# Side-chain substitutions in a minibinder against an archaeal Brix domain protein

The target is a probable Brix domain-containing ribosomal biogenesis protein from a Candidatus Bathyarchaeota archaeon, possibly represented here by a single domain. Its site combines loops with neighbouring helices and strands, and the 72-residue minibinder meets it with two helices. All structures and binding outcomes below are computational predictions, not experimental measurements.

Target sequence: MILLTTSRRPTGRIRTFCRDLSNSIPDVVRVNRGKMSLDGVAEKAIEVEADHIIVVDRWHGGPGKINLFQLSTGLKPVPPIMLLSRIHLRRELKEGTRRVHSSVITVEPEDSPELERIAGHLSKFFGLPVLSLDEAAESYRASMHFSFDSSRHLQITFMILQQMVEIGPRLTLSRLIWEVPS

Starting binder: MSKVEKVFKLYVKLKKFWIKRFKRKAKQYKNSPKLREFYYDVYKRIQSELRSDAVEFYKKSGAYEELKKKLS

Folding the sequences together gives this model.
């Protein structure tokens, strides 16, 4: 189980983005941040039986940044920090609110160590195996798909397999920060 | 029991819950060696993390030093 929340003062767009994420990633519980400190977030994670935490924060250079944490004796930051240059909400992709209950990570077939690195780290974080699209379609109905867009920016998309339909949200990353406090 | 010990007990219970869940997933995919191995490795990693966190917890609380004295 993963707890998904925001910084204390999220934008309305961040709120909708988190709702879309919680519908596209299995085992995510979305919780309003309210006035909670990070210690309060850790206590909430225990309460909802979540051992991983995602905090979506505002940042100056784009629509948001994603911070990852693992529950330990407190909140332990986990790389990478994902700085977003663009997002597309499900409604902007003309998709509904269907909830994904089972998923896998897929990676566009490309000789890219960067794609493989982030997919591997997120595979561990989400507890989702990394498969090819063909392998994924045999056992799963949905995937978190890693690719590059036409401008060579790293992109994360959410797909319904067999039909090969994108449901969103869509994330375009400007930068990954691998050095986090430990 | 201190507040810190109560929080750590809840944390241990949480990790054991996830170990059981990923063991169940490994059984669910027993006919797919790649998927079975993935879910097996996930729960083994959680077990290792729990052990490491227990040591860190005892070091921070001073209980680790008391345990070392008793075992010496």
């Amino acid at each position: 189980m993963i707890l998904l929340t925001t910084s204390r003062r999220p934008t309305g767009r961040i709120r909708t983005f988190c709702r879309d994420l919680s519908n596209s990633i299995p085992d995510v519980v979305r919780v309003n941040r309210g006035k909670m400190s990070l210690d309060g977030v850790a206590e909430k994670a225990i309460e909802v039986e979540a051992d991983h935490i995602i905090v979506v924060d505002r940042w100056h250079g784009g629509p948001g940044k994603i911070n990852l944490f693992q529950l330990s004796t407190g909140l332990k930051p986990v790389p990478p920090i994902m700085l977003l240059s663009r997002i597309h909400l499900r409604r902007e992709l003309k998709e509904g609110t269907r909830r994904v209950h089972s998923s896998v990570i897929t990676v566009e077939p490309e000789d890219s160590p960067e794609l493989e690195r982030i997919a591997g780290h997120l595979s561990k974080f989400f507890g989702l195996p990394v498969l090819s699209l063909d392998e994924a379609a045999e056992s799963y109905r949905a995937s978190m798909h890693f690719s590059f867009d036409s401008s060579r920016h790293l992109q994360i998309t959410f797909m319904i397999l067999q039909q090969m339909v994108e449901i969103g949200p869509r994330l375009t990353l400007s930068r990954l920060i691998w050095e986090v406090p430990s | 029991m201190s507040k810190v010990e109560k929080v750590f007990k809840l944390y241990v219970k949480l990790k054991k819950f996830w170990i059981k869940r990923f063991k169940r997933k490994a059984k669910q995919y027993k006919n797919s060696p790649k998927l079975r191995e993935f879910y097996y490795d996930v729960y083994k990693r959680i077990q290792s993390e729990l052990r490491s966190d227990a040591v860190e917890f005892y070091k921070k609380s001073g209980a680790y030093e008391e345990l070392k004295k008793k075992l010496s």

Initially, binder helix 1 lies against target residues including I46, E49 to D51, L71 and S72, while helix 2 runs from target E135 and the G127 to P129 loop toward Q70 and S72. Each variant is built on and compared with the best design so far, called the reference. All substitutions are in the binder.

## F17R+I19E

In helix 1, binder F17 only grazes target E49, and binder I19 has no stable contact with the target. Applied to the starting design, F17R+I19E is predicted to favor binding, and the variant becomes the reference.

R17 packs against target E49 and hydrogen bonds to the backbone of target E49 and A50, while E19 makes no lasting contact. The pose shifts, bringing binder V7 and L10 onto target T73 and binder L14 onto target L71. Arginine plausibly suits the loop's carbonyls better than phenylalanine does, but neither substitution is tested alone.

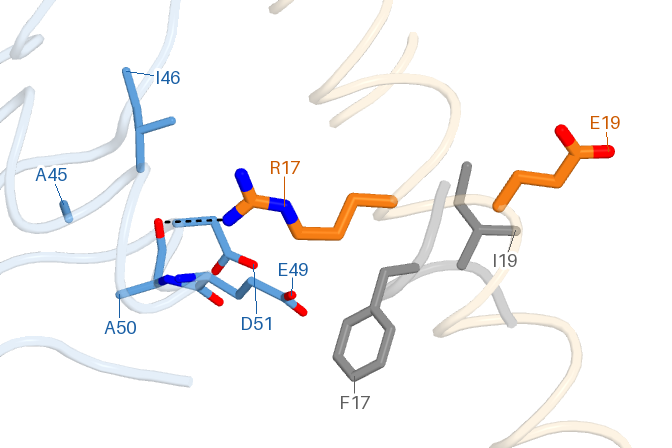
F17R+I19E near target I46, E49, A50 and D51, with old side chains in gray, new ones in orange and target residues in blue. Only one of the repeated predictions is pictured each time, with dashes for its possible hydrogen bonds; the discussion ignores those that don't recur across predictions.

## I46L

Binder I46, in helix 2, makes marginal contact with target Q70. With I46L, predicted affinity improves over the reference, and the substitution is carried forward.

L46 rests against both target H52 and Q70. Hydrogen bonds also form from binder W18 to target D51, binder R21 to the backbone of target E49, and binder E49 to target Q70. Because the two residues are isomers, the gain probably reflects shape, with leucine branching farther from the helix.

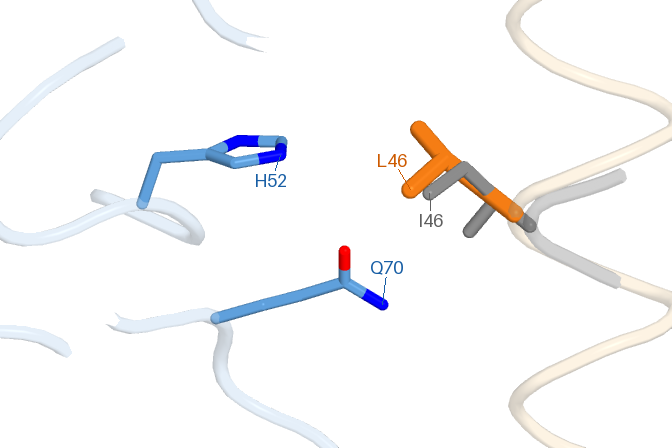
I46L beside target H52 and Q70.

## Y39W

Binder Y39, in helix 2, hydrogen bonds to the backbone of target G127. If Y39W is applied, binding is expected to go down, so tyrosine stays.

W39 packs against G127 without the hydrogen bond, and binder R21 loses its bond to the backbone of target E49. A larger ring apparently cannot make up for a well-placed hydroxyl.

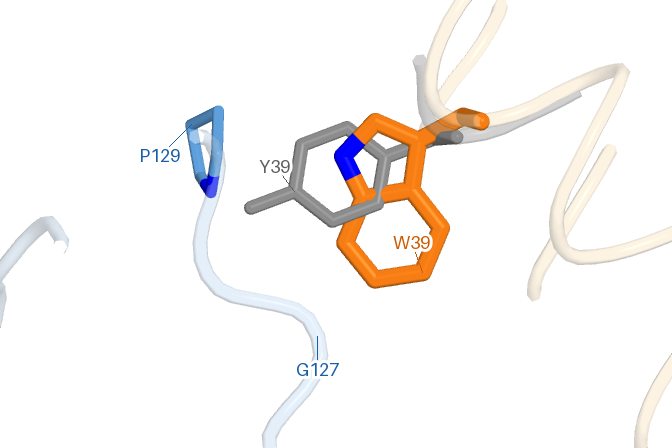
Y39W with target G127 and P129.

## D53I

Binder D53, in helix 2, packs against target S72 and K76, forming a hydrogen bond with the first and a salt bridge with the second. Variant D53I has a computed affinity similar to that of the reference and is not adopted.

I53 merely brushes S72. In a shifted pose, binder K3 and K6 form salt bridges with target D39 and E43, respectively, while helix 1 loses packing at target I46 and T73. The new contacts may offset the losses.

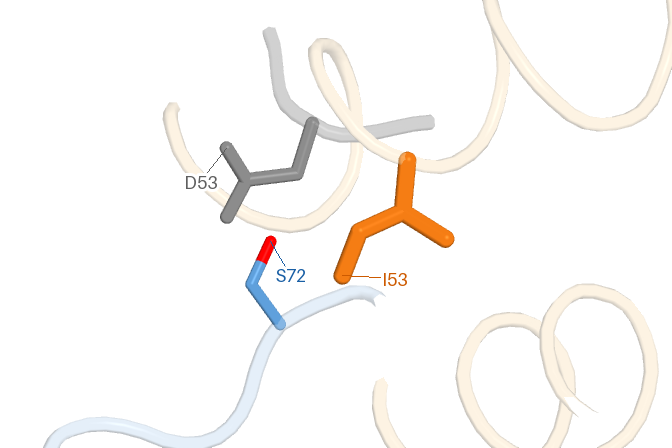
D53I near target S72, with the old binder superposed on the new pose.

## Y39L

Y39L removes the aromatic side chain that bonds to the backbone of target G127. Predicted affinity after this substitution is greatly reduced, and the reference stands.

L39 finds no steady partner on the target. Together with Y39W, this suggests that an aromatic ring supplies the reach needed to meet the loop, and that the tyrosine hydroxyl adds a useful bond.

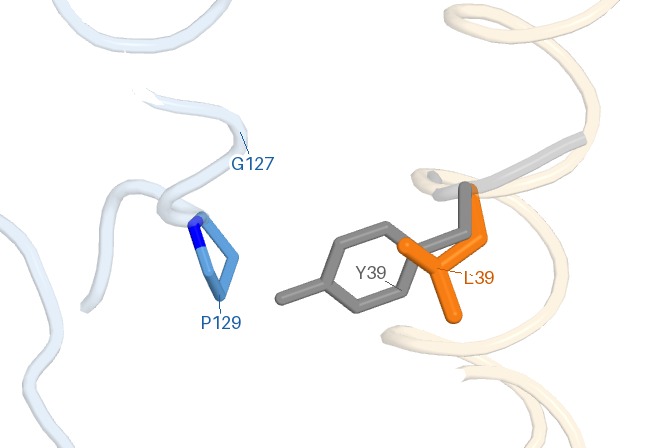
Y39L with target G127 and P129.

## F38Y

Binder F38, in helix 2, lies against target G127, L128 and P129. F38Y leaves the modelled stability of the complex about unchanged and is not carried forward.

Y38 keeps this packing and adds hydrogen bonds to the side chain of target S123 and the backbone of S123 and L128. These bonds may only repay the cost of removing water from the hydroxyl.

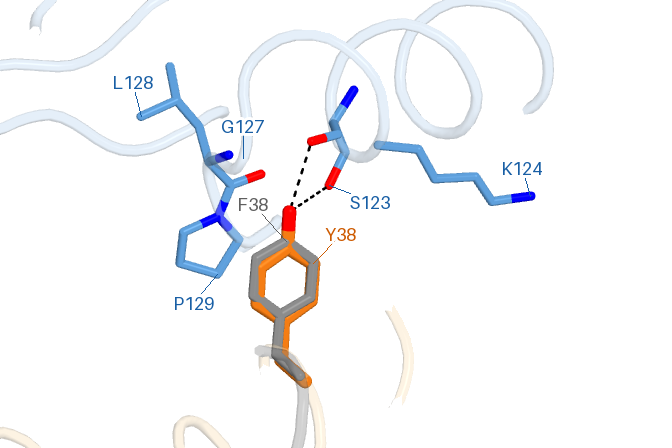
F38Y among target S123, K124, G127, L128 and P129.

## R17Y+L50I

Binder R17 packs against target E49 and bonds to the backbone of target A50, while binder L50, in helix 2, contacts target S72. Applied to the reference, R17Y+L50I is predicted to disfavor binding strongly, and neither substitution is kept.

Y17 packs against target I46 and E49 and bonds to the backbone of target I46 instead of A50. Binder I50 still touches S72. Losing arginine's interaction with the loop could be costly, as could a β-branched residue in the helix, but the two effects cannot be separated.

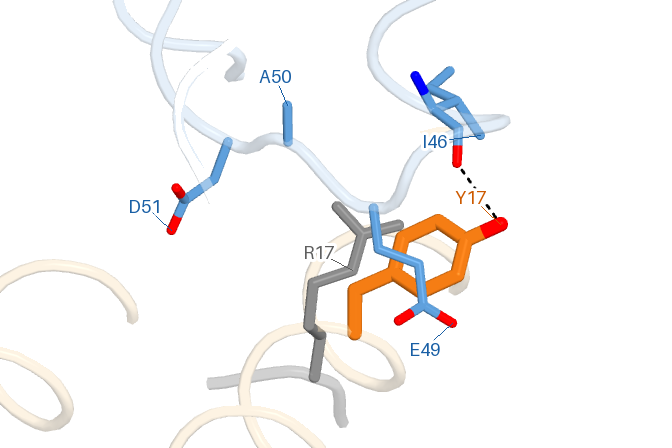
R17Y with target I46, E49, A50 and D51.

## L50Q

L50Q puts a polar amide in place of the leucine that rests on target S72. Computed affinity declines from the reference, so leucine is retained.

Q50 has no persistent target contact, and the pose shifts, separating binder V7 from target T73 and binder L14 from target L71. Nonpolar packing here may help to seat the whole binder.

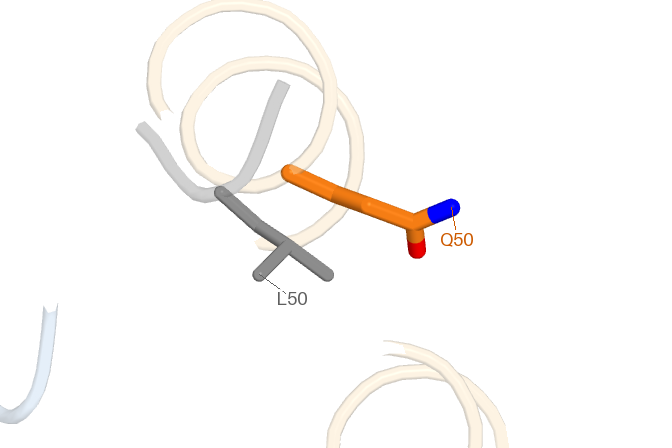
L50Q, with the old binder superposed on the new pose and no target residue near enough to draw.

## L46H

Binder L46 sits against target H52 and Q70. If L46H is introduced, binding is expected to fall, and the reference is kept.

H46 only skims Q70, and the hydrogen bonds from binder W18 to target D51 and from binder R21 to the backbone of target E49 disappear. The flat, polar ring probably fits this spot less well than leucine.

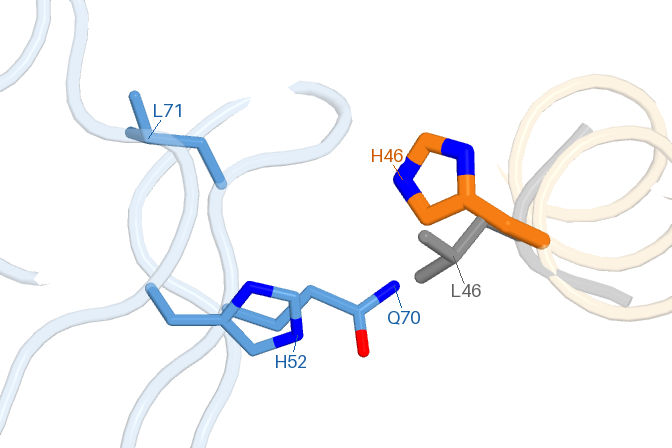
L46H beside target H52, Q70 and L71.

## V7Q+L10D

In helix 1, binder V7 packs against target T73 and binder L10 against target I46. Variant V7Q+L10D has far lower predicted affinity than the reference and is set aside.

Q7 scarcely reaches T73, while D10 remains against target I46. The pose shifts, and binder R17 and R21 lose their hydrogen bonds to the target backbone. A carboxylate against a hydrophobic side chain is a likely penalty, although V7Q may also contribute.

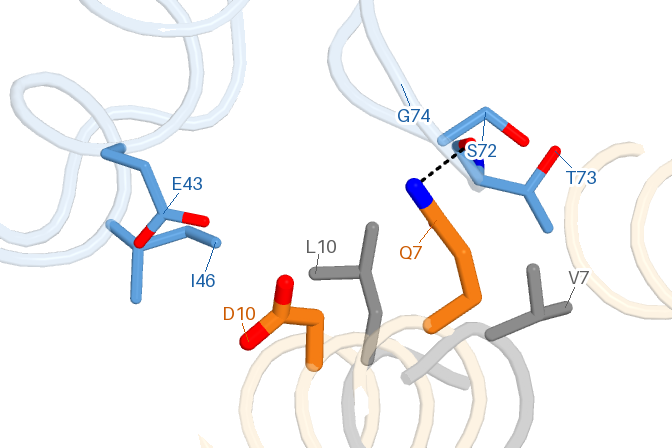
V7Q+L10D with target E43, I46, S72, T73 and G74.

## L14R

Binder L14, in helix 1, packs against target L71 and S72. Modelled affinity after L14R is sharply reduced, and leucine stays.

The variant yields no reliable pose, so its contacts cannot be assigned. A long, charged side chain is presumably hard to accommodate where leucine meets the nonpolar L71.

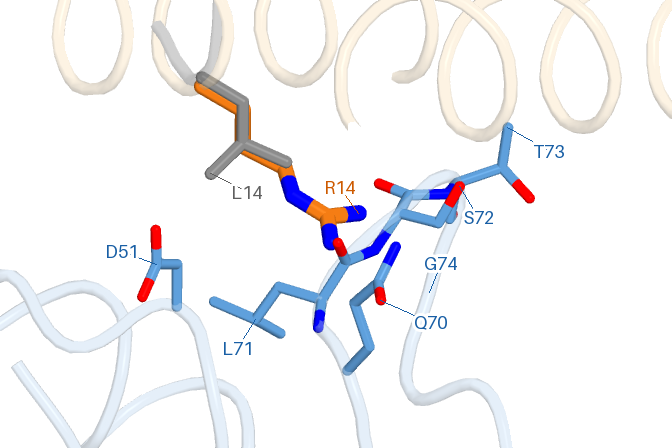
L14R superposed on the earlier design's pose, with target D51 and Q70 to G74.

## E49Q

Binder E49, in helix 2, hydrogen bonds to target Q70. E49Q is predicted to leave the complex about as stable as before, and the reference does not change.

Q49 preserves the bond to Q70, which suggests that this contact does not depend on a negative charge.

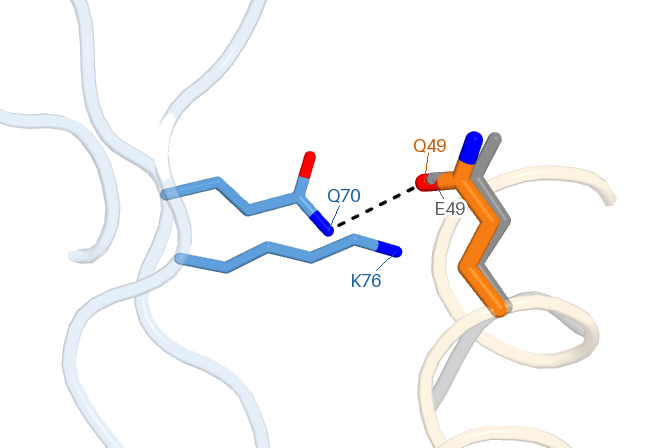
Binder substitution E49Q with target Q70 and K76.

## L46N

L46N introduces a small amide where leucine contacts target H52 and Q70. Applied to the reference, it disfavors predicted binding and is not kept.

N46 hydrogen bonds to Q70 but gives up the packing, and binder W18 and R21 lose the same bonds as with L46H. Well-shaped nonpolar contact appears to be worth more here than an added hydrogen bond.

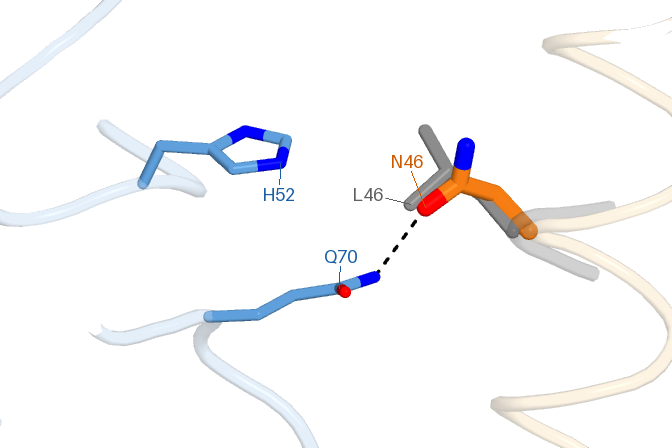
L46N beside target H52 and Q70.

## D53Q

D53Q lengthens and neutralizes the side chain that engages target S72 and K76. Computed affinity declines steeply from the reference, so aspartate remains.

Q53 keeps the hydrogen bond and packing with S72 but loses K76, and a shift in pose takes binder L14 off target L71 and S72. The missing salt bridge is not a sufficient explanation, since D53I also lacks it at no evident cost. The difference may lie in how each variant resettles on the target.

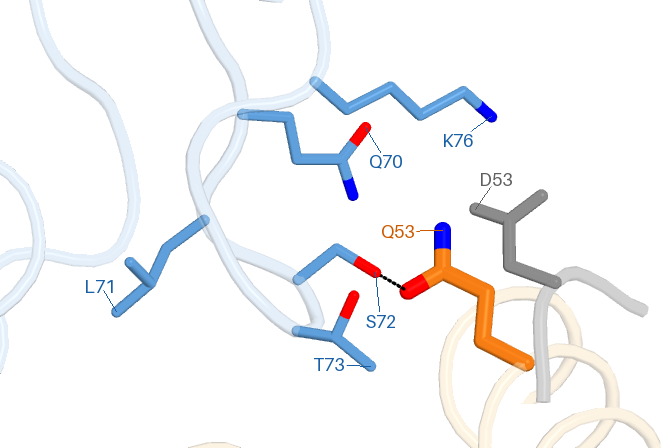
D53Q with target Q70, L71, S72, T73 and K76.

## F57L

Binder F57, in helix 2, lies against target T73. If F57L is applied, binding is expected to drop substantially, and phenylalanine is retained.

L57 still contacts T73, so the local contact does not explain the result. Elsewhere, binder K13 leaves target I46 and binder L14 leaves target L71 and S72, hinting that the larger ring supports the placement of helix 1.

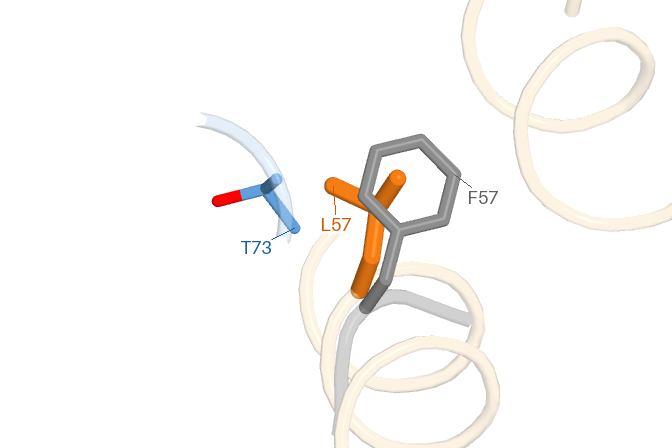
F57L near target T73, with the old binder superposed on the new pose.

## F38D

F38D exchanges the ring covering target G127, L128 and P129 for a short acidic side chain. The variant has much lower modelled affinity than the reference and is discarded.

D38 makes no stable target contact, and neighbouring binder Y39 loses its hydrogen bond to G127. Since tyrosine is tolerated at position 38, aromatic packing is probably what this loop requires.

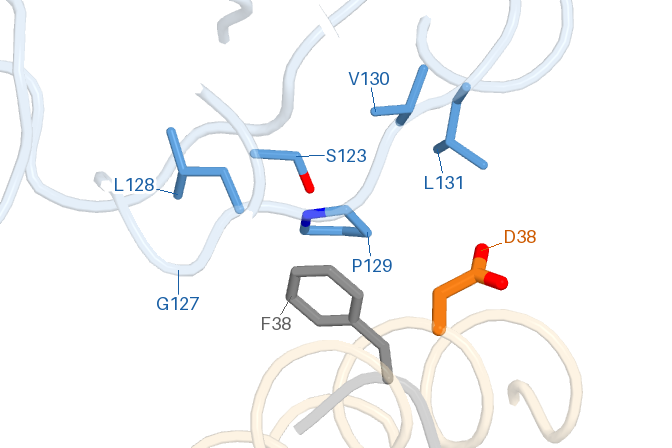
F38D with target S123 and G127 to L131.

## L10A

L10A trims the leucine that packs against target I46 to a methyl group. The substitution is predicted to destabilize the complex and is not adopted.

A10 hardly reaches target I46, and in the shifted pose binder V7, K13 and L14 lose their respective contacts with target T73, I46 and L71. Nonpolar bulk at position 10 seems to help hold helix 1 in place.

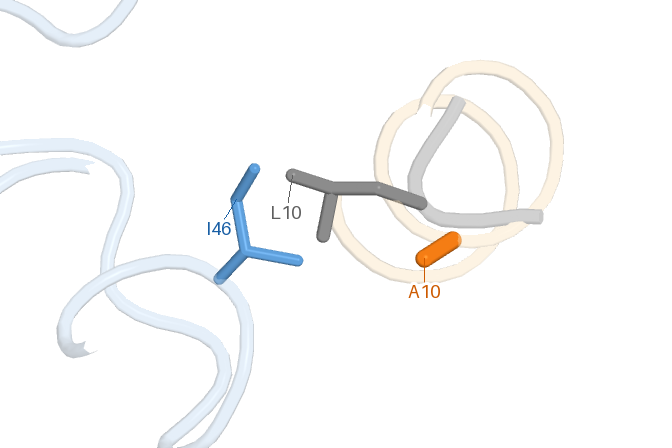
L10A near target I46, with the old binder superposed on the new pose.

## The design carrying F17R+I19E+I46L

The best design of the series carries F17R+I19E+I46L. It is predicted to bind far better than the starting design, and its interface is modelled with confidence.

Final binder: MSKVEKVFKLYVKLKKRWEKRFKRKAKQYKNSPKLREFYYDVYKRLQSELRSDAVEFYKKSGAYEELKKKLS

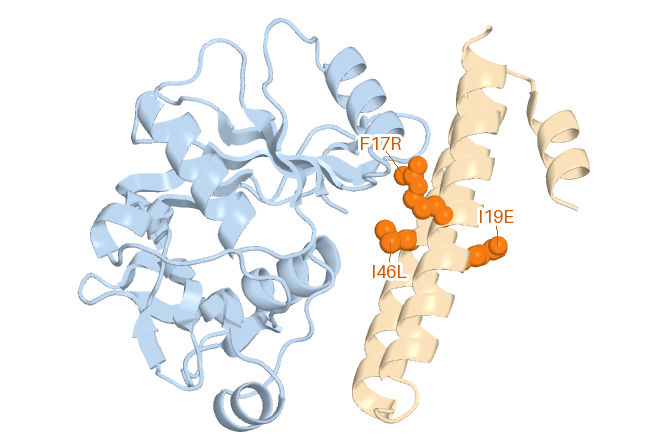
The whole final complex, with the target in pale blue, the binder in pale orange and the side chains of F17R+I19E+I46L as orange spheres.

## What the predictions favor against this target

On binder helix 1, the predictions favor nonpolar packing followed by polar contacts. Binder V7, L10 and L14 meet target T73, I46 and the L71–S72 segment, respectively, while binder R17, W18 and R21 hydrogen bond to the target's E49 to D51 loop. The evidence for V7 and R17 comes from paired substitutions, and that for W18 and R21 from modelled contacts alone.

On helix 2, they favor phenylalanine or tyrosine at position 38 and tyrosine at 39 against the target's G127 to P129 loop. Leucine is preferred at 46, facing target H52 and Q70, and at 50, facing target S72, with phenylalanine at 57 beside target T73. Binder position 49 accepts glutamate or glutamine as a partner for target Q70. Position 53 follows no simple rule, accepting aspartate or isoleucine but not glutamine.

The predictions argue against placing charged or small polar side chains at the packing positions, shortening binder L10, putting histidine at 46, or removing the aromatic rings at 38, 39 and 57. Added hydrogen bonds do not by themselves raise predicted affinity, and the favored designs preserve the nonpolar fit of both helices.